Changes to a minibinder against a Stage 0 sporulation protein A homolog

The target was a Stage 0 sporulation protein A homolog from Eubacteriales.

Target sequence: MKRVLLINDSKLENAIMKDMLSSINYEVSTTDEYHAIKAVQDFCPDYIITNYIMKEINGDQLAAVIKVQYPNVKCIISSSNPIDIGNFDRKKINAVIKTPIDRNELKRVLENVSNENAAKQVDSEAIESNKHCNKCGKLLDFNFGTYFFCPFCGNKI

Starting binder: NEEEFSLSGISDEDLRDLLRIILSMIRKRKKRKAKKDDDDDDDDKKFFELIMSLINILAAFMAAASQ

In silico complex, binder last:
């Protein structure tokens, strides 16, 4: 059973997400930003899901700290506002999610993050139909399917 | 125990990122304190403990990189 550590200063948001993840067969522990580093050590999660904007440290910064010590942990940022994964270092941040999120989409995100290396191999076999932005020409990453705007230049897709 | 501490591909860039994060946290807290509407001093202890844990992580990686 895979382990998810939830990092949020909202006990209500942690409880909601914990209930959802438990319903899809994940083992879940909850913490806040002050206790997250020790919680990773104690719980040994396969994933962290951290809130983005927090009081002392933002979730992307906290994930970077954790990834330095535990490079195999998959790091996911959650936010109630739309955020673009292109704003983050993909070596450190494996996915972003917008809350509220339904159970099926959450399950799909975690499965995609788990399969990222295998998906790159599969995507290589399907690369012949790769999509490029019509304005800047950069290759669009289909990790989460549809883009509304190019993450590099902002052009509407 | 020191030899058990693994260098998991730590780069100079990773060390600089850690320092930048620590400085960012300090600036963020200084800005919040300057508003003078934050009267919950229990957070000072928790913040200090968090910052010290980050500084200790940074120091451990700097020591390992110098070997």
């Amino acid at each position: 059973m895979k382990r998810v550590l939830l990092i949020n200063d909202s006990k209500l948001e942690n409880a909601i997400m914990k209930d959802m993840l438990s319903s899809i067969n994940y083992e879940v522990s909850t913490t806040d930003e002050y206790h997250a580093i020790k919680a990773v050590q104690d719980f040994c999660p396969d994933y962290i899901i951290t809130n983005y904007i927090m009081k002392e440290i933002n979730g992307d910064q906290l994930a970077a700290v954790i990834k330095v010590q535990y490079p195999n942990v998959k790091c996911i940022i959650s936010s109630s506002n739309p955020i673009d994964i292109g704003n983050f270092d993909r070596k450190k941040i494996n996915a972003v999610i917008k809350t509220p999120i339904d159970r099926n989409e959450l399950k799909r995100v975690l499965e995609n993050v788990s399969n990222e290396n295998a998906a790159k191999q599969v995507d290589s076999e399907a690369i012949e139909s790769n999509k490029h932005c019509n304005k800047c020409g950069k290759l669009l990453d289909f990790n989460f399917g549809t883009y509304f705007f190019c993450p590099f230049c902002g052009n509407k897709i | 125990n020191e030899e058990e501490f693994s260098l998991s591909g730590i780069s100079d860039e990773d060390l600089r990122d850690l320092l930048r994060i620590i400085l960012s946290m300090i600036r963020k807290r200084k800005k919040r304190k300057a508003k003078k509407d934050d009267d919950d001093d229990d957070d000072d202890k928790k913040f200090f403990e968090l910052i010290m844990s980050l500084i200790n992580i940074l120091a451990a990686f700097m020591a390992a990189a110098s070997q």

All structures and binding outcomes here were predicted from modelled complexes, not measured.

1. In the model, F5P+K46L appeared to leave the binder better at binding the target. In the binder's N-terminal loop, F5 had made no steady contact, whereas P5 packed against target Q69 and Y70. In helix 2, L46 lay against target Y34, as K46 had. Proline may have stiffened the loop, but the two contributions could not be separated. This candidate became the working design.

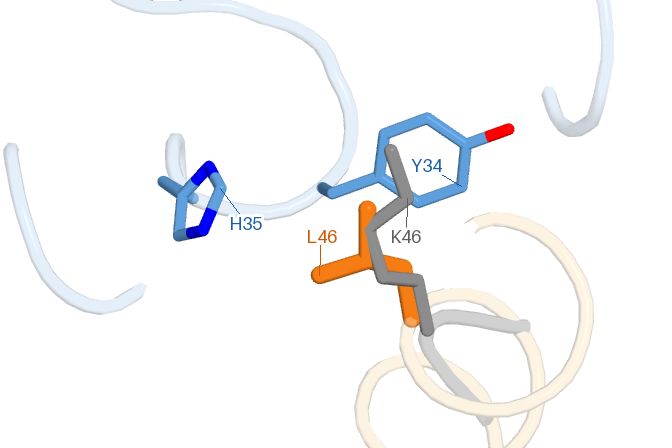
K46L beside target Y34 and H35, with the old side chain gray, the new one orange and target residues blue. Dashes in these pictures mark polar contacts in a single prediction; only those that persist from model to model count as bonds in the text.

2. With R32L+L50Y, the binder was predicted to hold the target far less firmly. No reliable pose emerged. In helix 1, R32 had formed a salt bridge with target E56 and a hydrogen bond to the K55 backbone, neither possible for a leucine side chain. In helix 2, L50 had only grazed target E33, Y34, I37, E56 and I57, and tyrosine may have crowded that site. Neither change was kept.

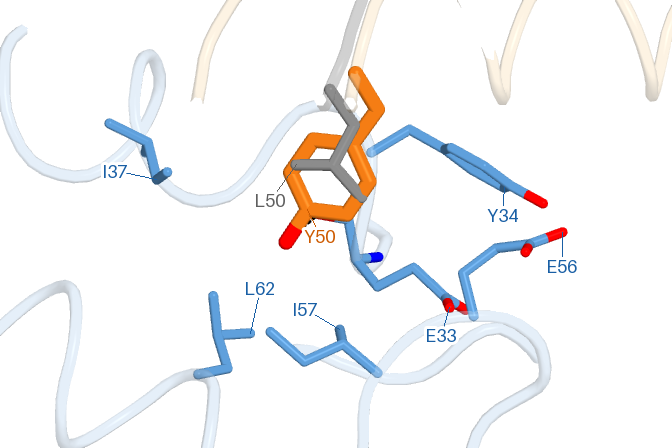
L50Y among target E33, Y34, I37, E56, I57 and L62.

3. Introduced into the working design, L46K+L50F produced a predicted loss in binding. The restored lysine still rested on target Y34, and F50 packed against target E33, Y34, E56 and I57. Closer contact had brought no net benefit, though either change could have been responsible. Both were dropped.

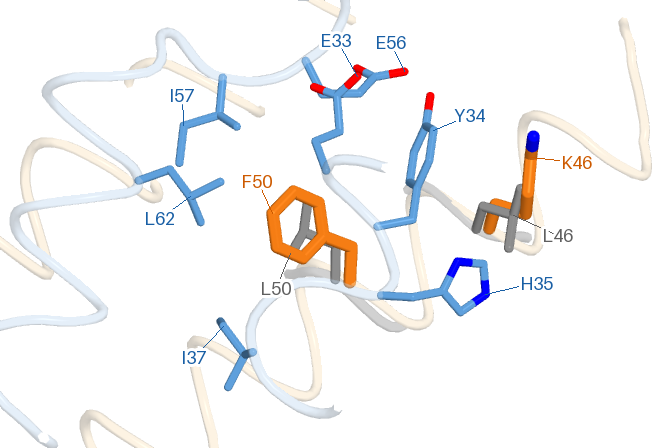
L50F and L46K near target E33, Y34, I37, E56 and I57.

4. For R29K+R32E, the computed effect on binding was unfavorable. In helix 1, K29 preserved the salt bridge to target E56. E32 lost the arginine's bonds to target K55 and E56 and put a negative charge beside E56. That reversal seemed the likelier cause, although it was not tested alone, and both arginines stayed.

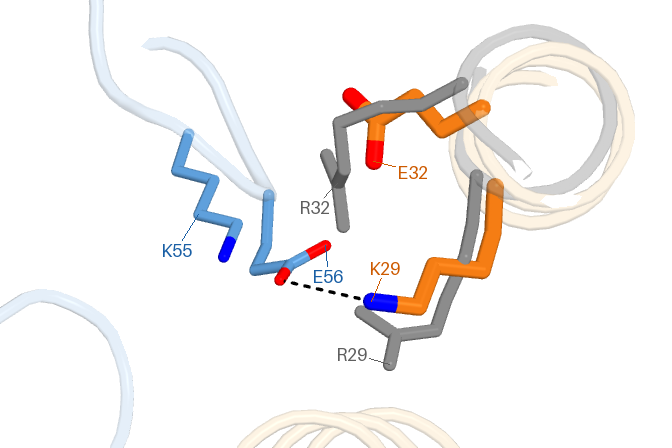
R32E and R29K beside target K55 and E56.

5. The predicted grip of the F61R variant on the target neither tightened nor loosened appreciably. In helix 2, R61 packed against target V68 as the phenylalanine had, and binder L18 also reached V68. Arginine's long aliphatic stem apparently stood in for the ring. The working design was unchanged.

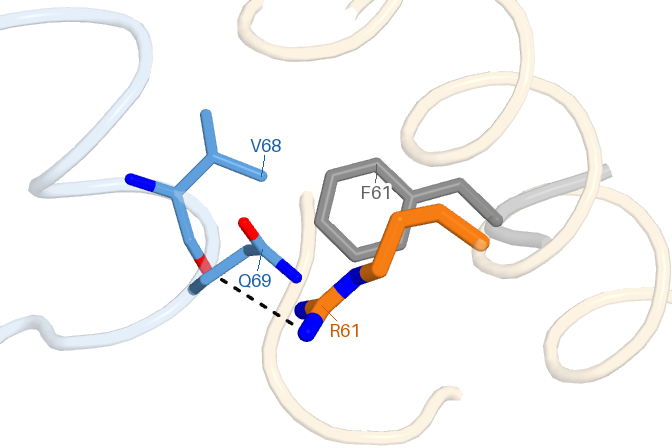
F61R beside target V68 and Q69.

6. I21V+R29E greatly weakened predicted binding. The complex could not be modelled with confidence. In helix 1, I21 had packed against target Q61 and V65, and R29 had paired with target E56. Valine offered less reach and glutamate would be expected to repel E56, so either might have contributed. The pair was discarded.

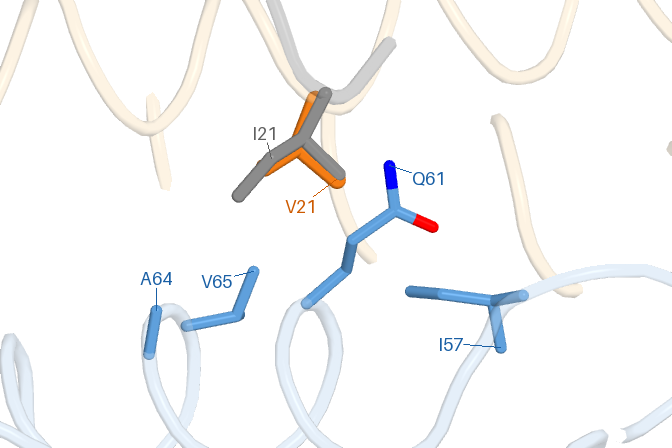
I21V among target I57, Q61, A64 and V65.

7. D17E appeared to leave the modelled binder no better or worse at binding. D17, in helix 1, had formed a salt bridge with target K92, while the longer E17 only brushed K92 and A64. The bridge therefore seemed to contribute little. The change was not carried forward.

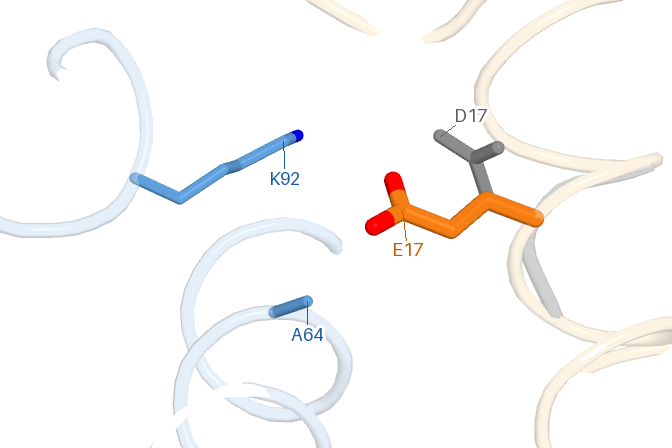
D17E near target A64 and K92.

8. With E3M, the binder was predicted to hold the target more firmly. E3, in the N-terminal loop, had lacked a steady partner. M3 packed against target C44, Y70 and V73, and its backbone hydrogen-bonded to that of target Q41. A flexible, nonpolar side chain plausibly suited this largely hydrophobic patch and anchored the loop. Binder S6 also gained contact with target P71, while the D17 bridge to target K92 and the L18 contact with target V65 lapsed. This became the working design.

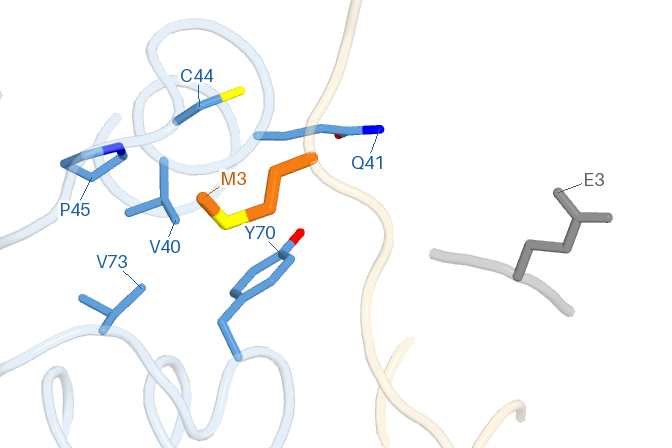
E3M near target Q41, C44, Y70 and V73, with the old binder overlaid on the new pose.

9. Introduced into the working design, E4Q+L46D produced essentially no net change in predicted binding. Loop residue Q4 skimmed target Y70 as E4 had, and D46 still packed on target Y34. Binder L54 gained contact with target I37, while S24 and K28 lost hydrogen bonds to target Q61 and N58. Position 46 did not appear to require a hydrophobic residue. Neither change was retained.

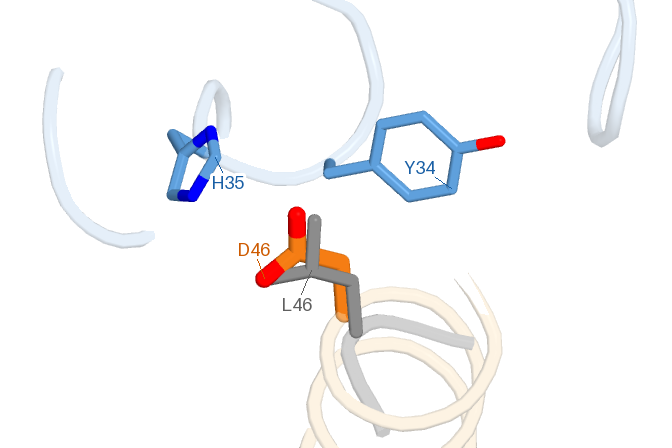
L46D beside target Y34 and H35, with the old binder overlaid on the new pose.

10. The modelled effect of L18A on binding was unfavorable. In helix 1, A18 packed against target V65, which L18 had only grazed, so local contacts did not explain the loss. Farther away, binder E2 and M3 lost their hydrogen bonds to target Q41, despite new contacts for I10, D17 and M25. The smaller side chain may have shifted how the binder sat. Leucine was kept.

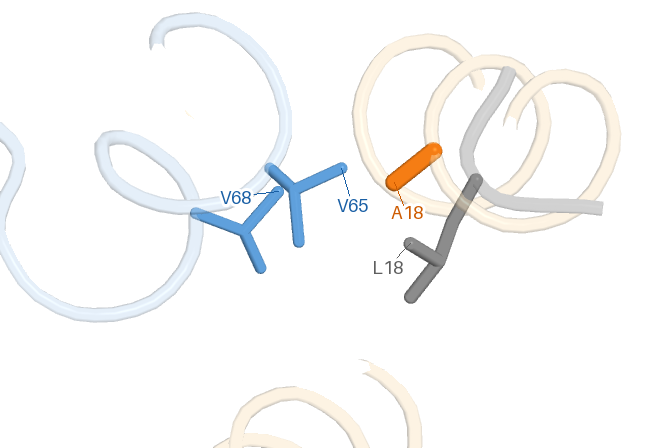
L18A near target V65 and V68.

11. The computed grip of the E4Y variant on the target loosened. E4 had lightly touched target Y70, and Y4 found no steady partner. Neighboring binder residues E2 and M3 again lost their hydrogen bonds to target Q41. The bulky ring may have disturbed a loop that had accommodated the similarly sized glutamate and glutamine. The candidate was set aside.

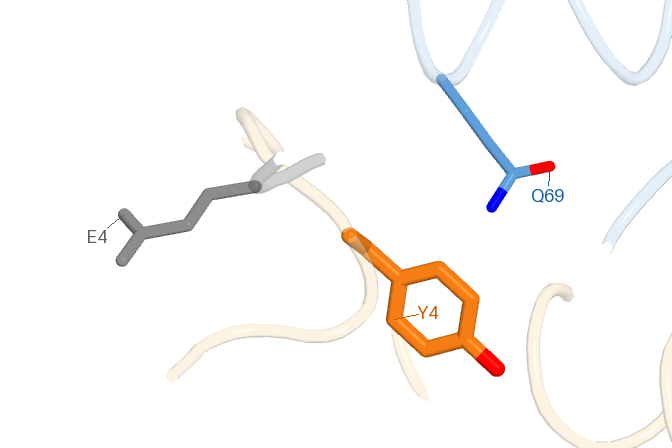
E4Y near target Q69, with the old binder overlaid on the new pose.

12. L50I weakened predicted binding. I50 packed against target Y34, replacing leucine's light contacts across the site. Binder M25 gained contact with target E56, but I10 and I21 lost theirs with target V68 and I57. Together with the tyrosine and phenylalanine candidates, this suggested that position 50 was sensitive to shape, perhaps because it influenced how the helices sat. L50 stayed.

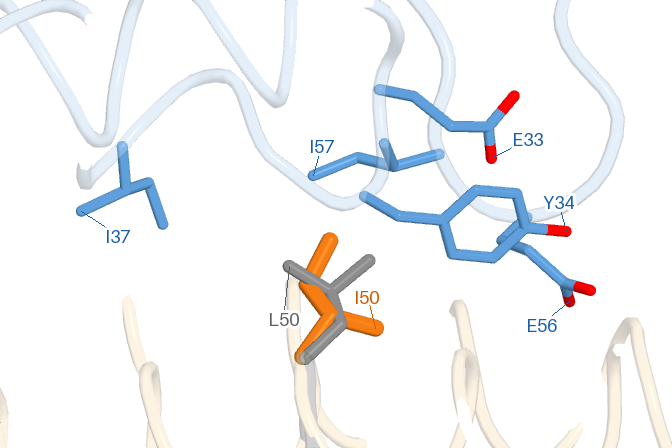
L50I among target E33, Y34, I37, E56 and I57.

13. In the model, M3S+I21F appeared to leave the binder far worse at binding. It yielded no dependable pose. Serine was presumably too small and polar to replace M3 against target C44, Y70 and V73. Phenylalanine may have been too bulky where I21 had met target I57, Q61 and V65. The blame could not be divided, and both changes were dropped.

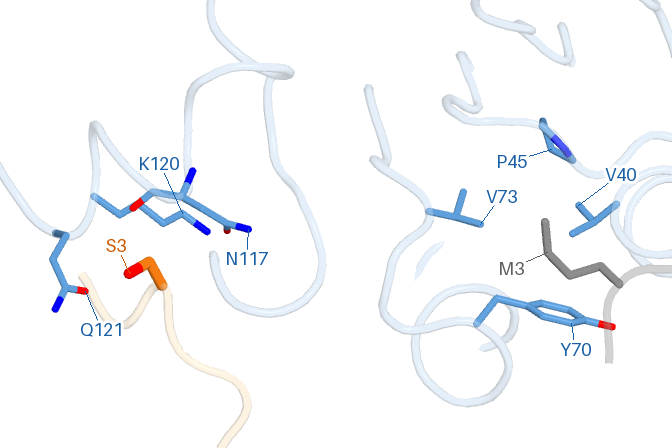
M3S near target V40, P45, Y70 and V73, with the variant overlaid on the earlier design's pose.

14. With D17E, now in the M3 background, the binder was predicted to hold the target about as firmly. This time D17 had no steady contact and E17 formed the salt bridge with target K92. Gaining that bridge mattered as little as losing it had in candidate 7. The aspartate remained.

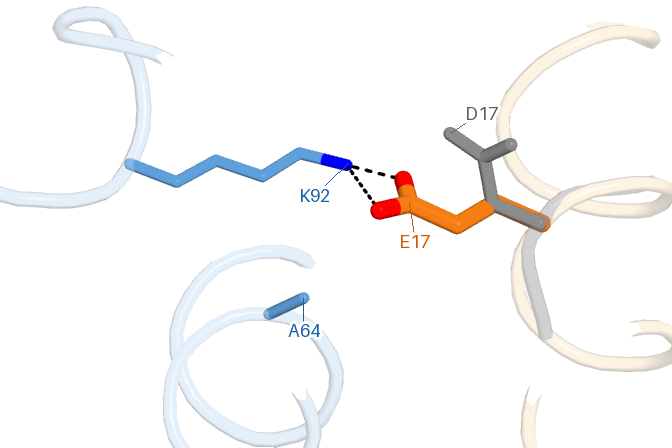
D17E beside target A64 and K92.

15. Introduced into the working design, E2P+F61M produced a predicted gain in binding. E2 had hydrogen-bonded to target Q41 but also sat near the like charge of target D42. P2 touched both only lightly and removed that charge. M61 kept the packing on target V68 but lost that on Q69. Binder L7 picked up Q69 and D17 regained target K92, while S6 and I10 lost contacts with target P71 and V68. Reduced repulsion and a stiffer loop were plausible reasons, but neither change was isolated. This became the working design.

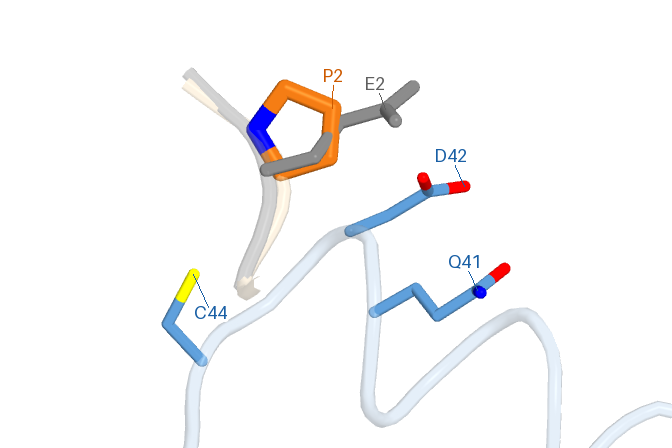
E2P beside target Q41, D42 and C44.

16. For D17E+R29H, the computed effect on binding was about neutral. E17 maintained the bridge to target K92, and H29 exchanged the salt bridge with target E56 for a hydrogen bond. Binder R32 lost its hydrogen bond to target K55, and loop residue D43 lost its bridge there. A polar partner for E56 seemed sufficient at position 29. The pair was not adopted.

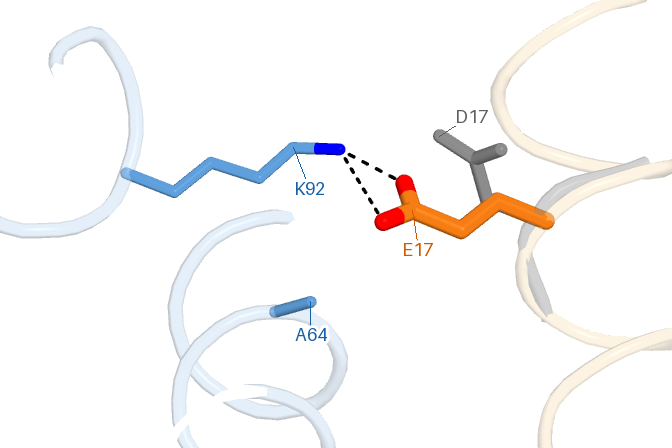
D17E next to target A64 and K92.

17. The predicted grip of the P2N+S11T variant was essentially unchanged. N2 packed against target Q41, which P2 had touched only lightly, and neither S11 nor T11 made a steady contact. This suggested that an uncharged residue at position 2 mattered more than proline's rigidity. The working design stood.

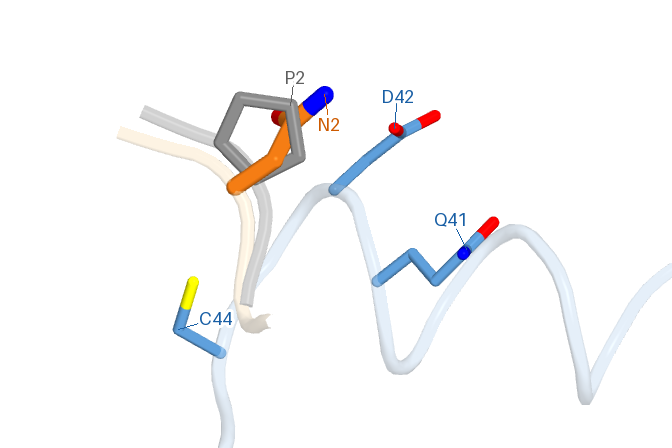
P2N beside target Q41, D42 and C44.

The best design was candidate 15, which carried E2P, E3M, F5P, K46L and F61M. It was predicted to bind far better than the starting binder, with a confidently modelled interface.

Final binder: NPMEPSLSGISDEDLRDLLRIILSMIRKRKKRKAKKDDDDDDDDKLFFELIMSLINILAAMMAAASQ

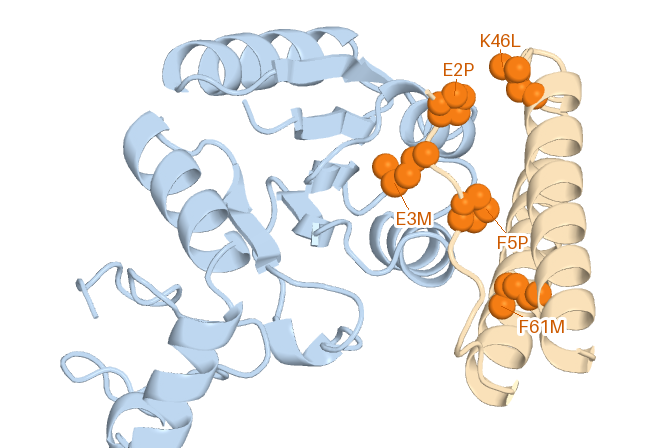
The whole final complex, with the target pale blue, the binder pale orange and side chains that differ from the start as orange spheres.

The predictions favored an N-terminal loop anchored to the target. The clearest evidence was for methionine at binder position 3, against target C44, Y70 and V73. Proline at 5, against target Q69 and Y70, and an uncharged residue at 2, near target D42, had support only from paired changes.

Along the helices, the models favored keeping L18 near target V65, I21 against target I57 and Q61, and L50 near target Y34 and I37. Around target K55 and E56, they favored arginine at 32 and a basic or hydrogen-bond-donating residue at 29. Binder S24 and K28 added hydrogen bonds, and M25, F47, L54 and I57 added packing, though none was varied. Positions 46 and 61 tolerated varied side chains against target Y34 and V68, and the bridge from 17 to target K92 appeared dispensable.

The predictions argued against tyrosine at 4, alanine at 18 and isoleucine at 50. On the weaker evidence of paired changes, they also disfavored serine at 3, resizing 21, aromatic residues at 50, and acids at 29 or 32 facing target E56.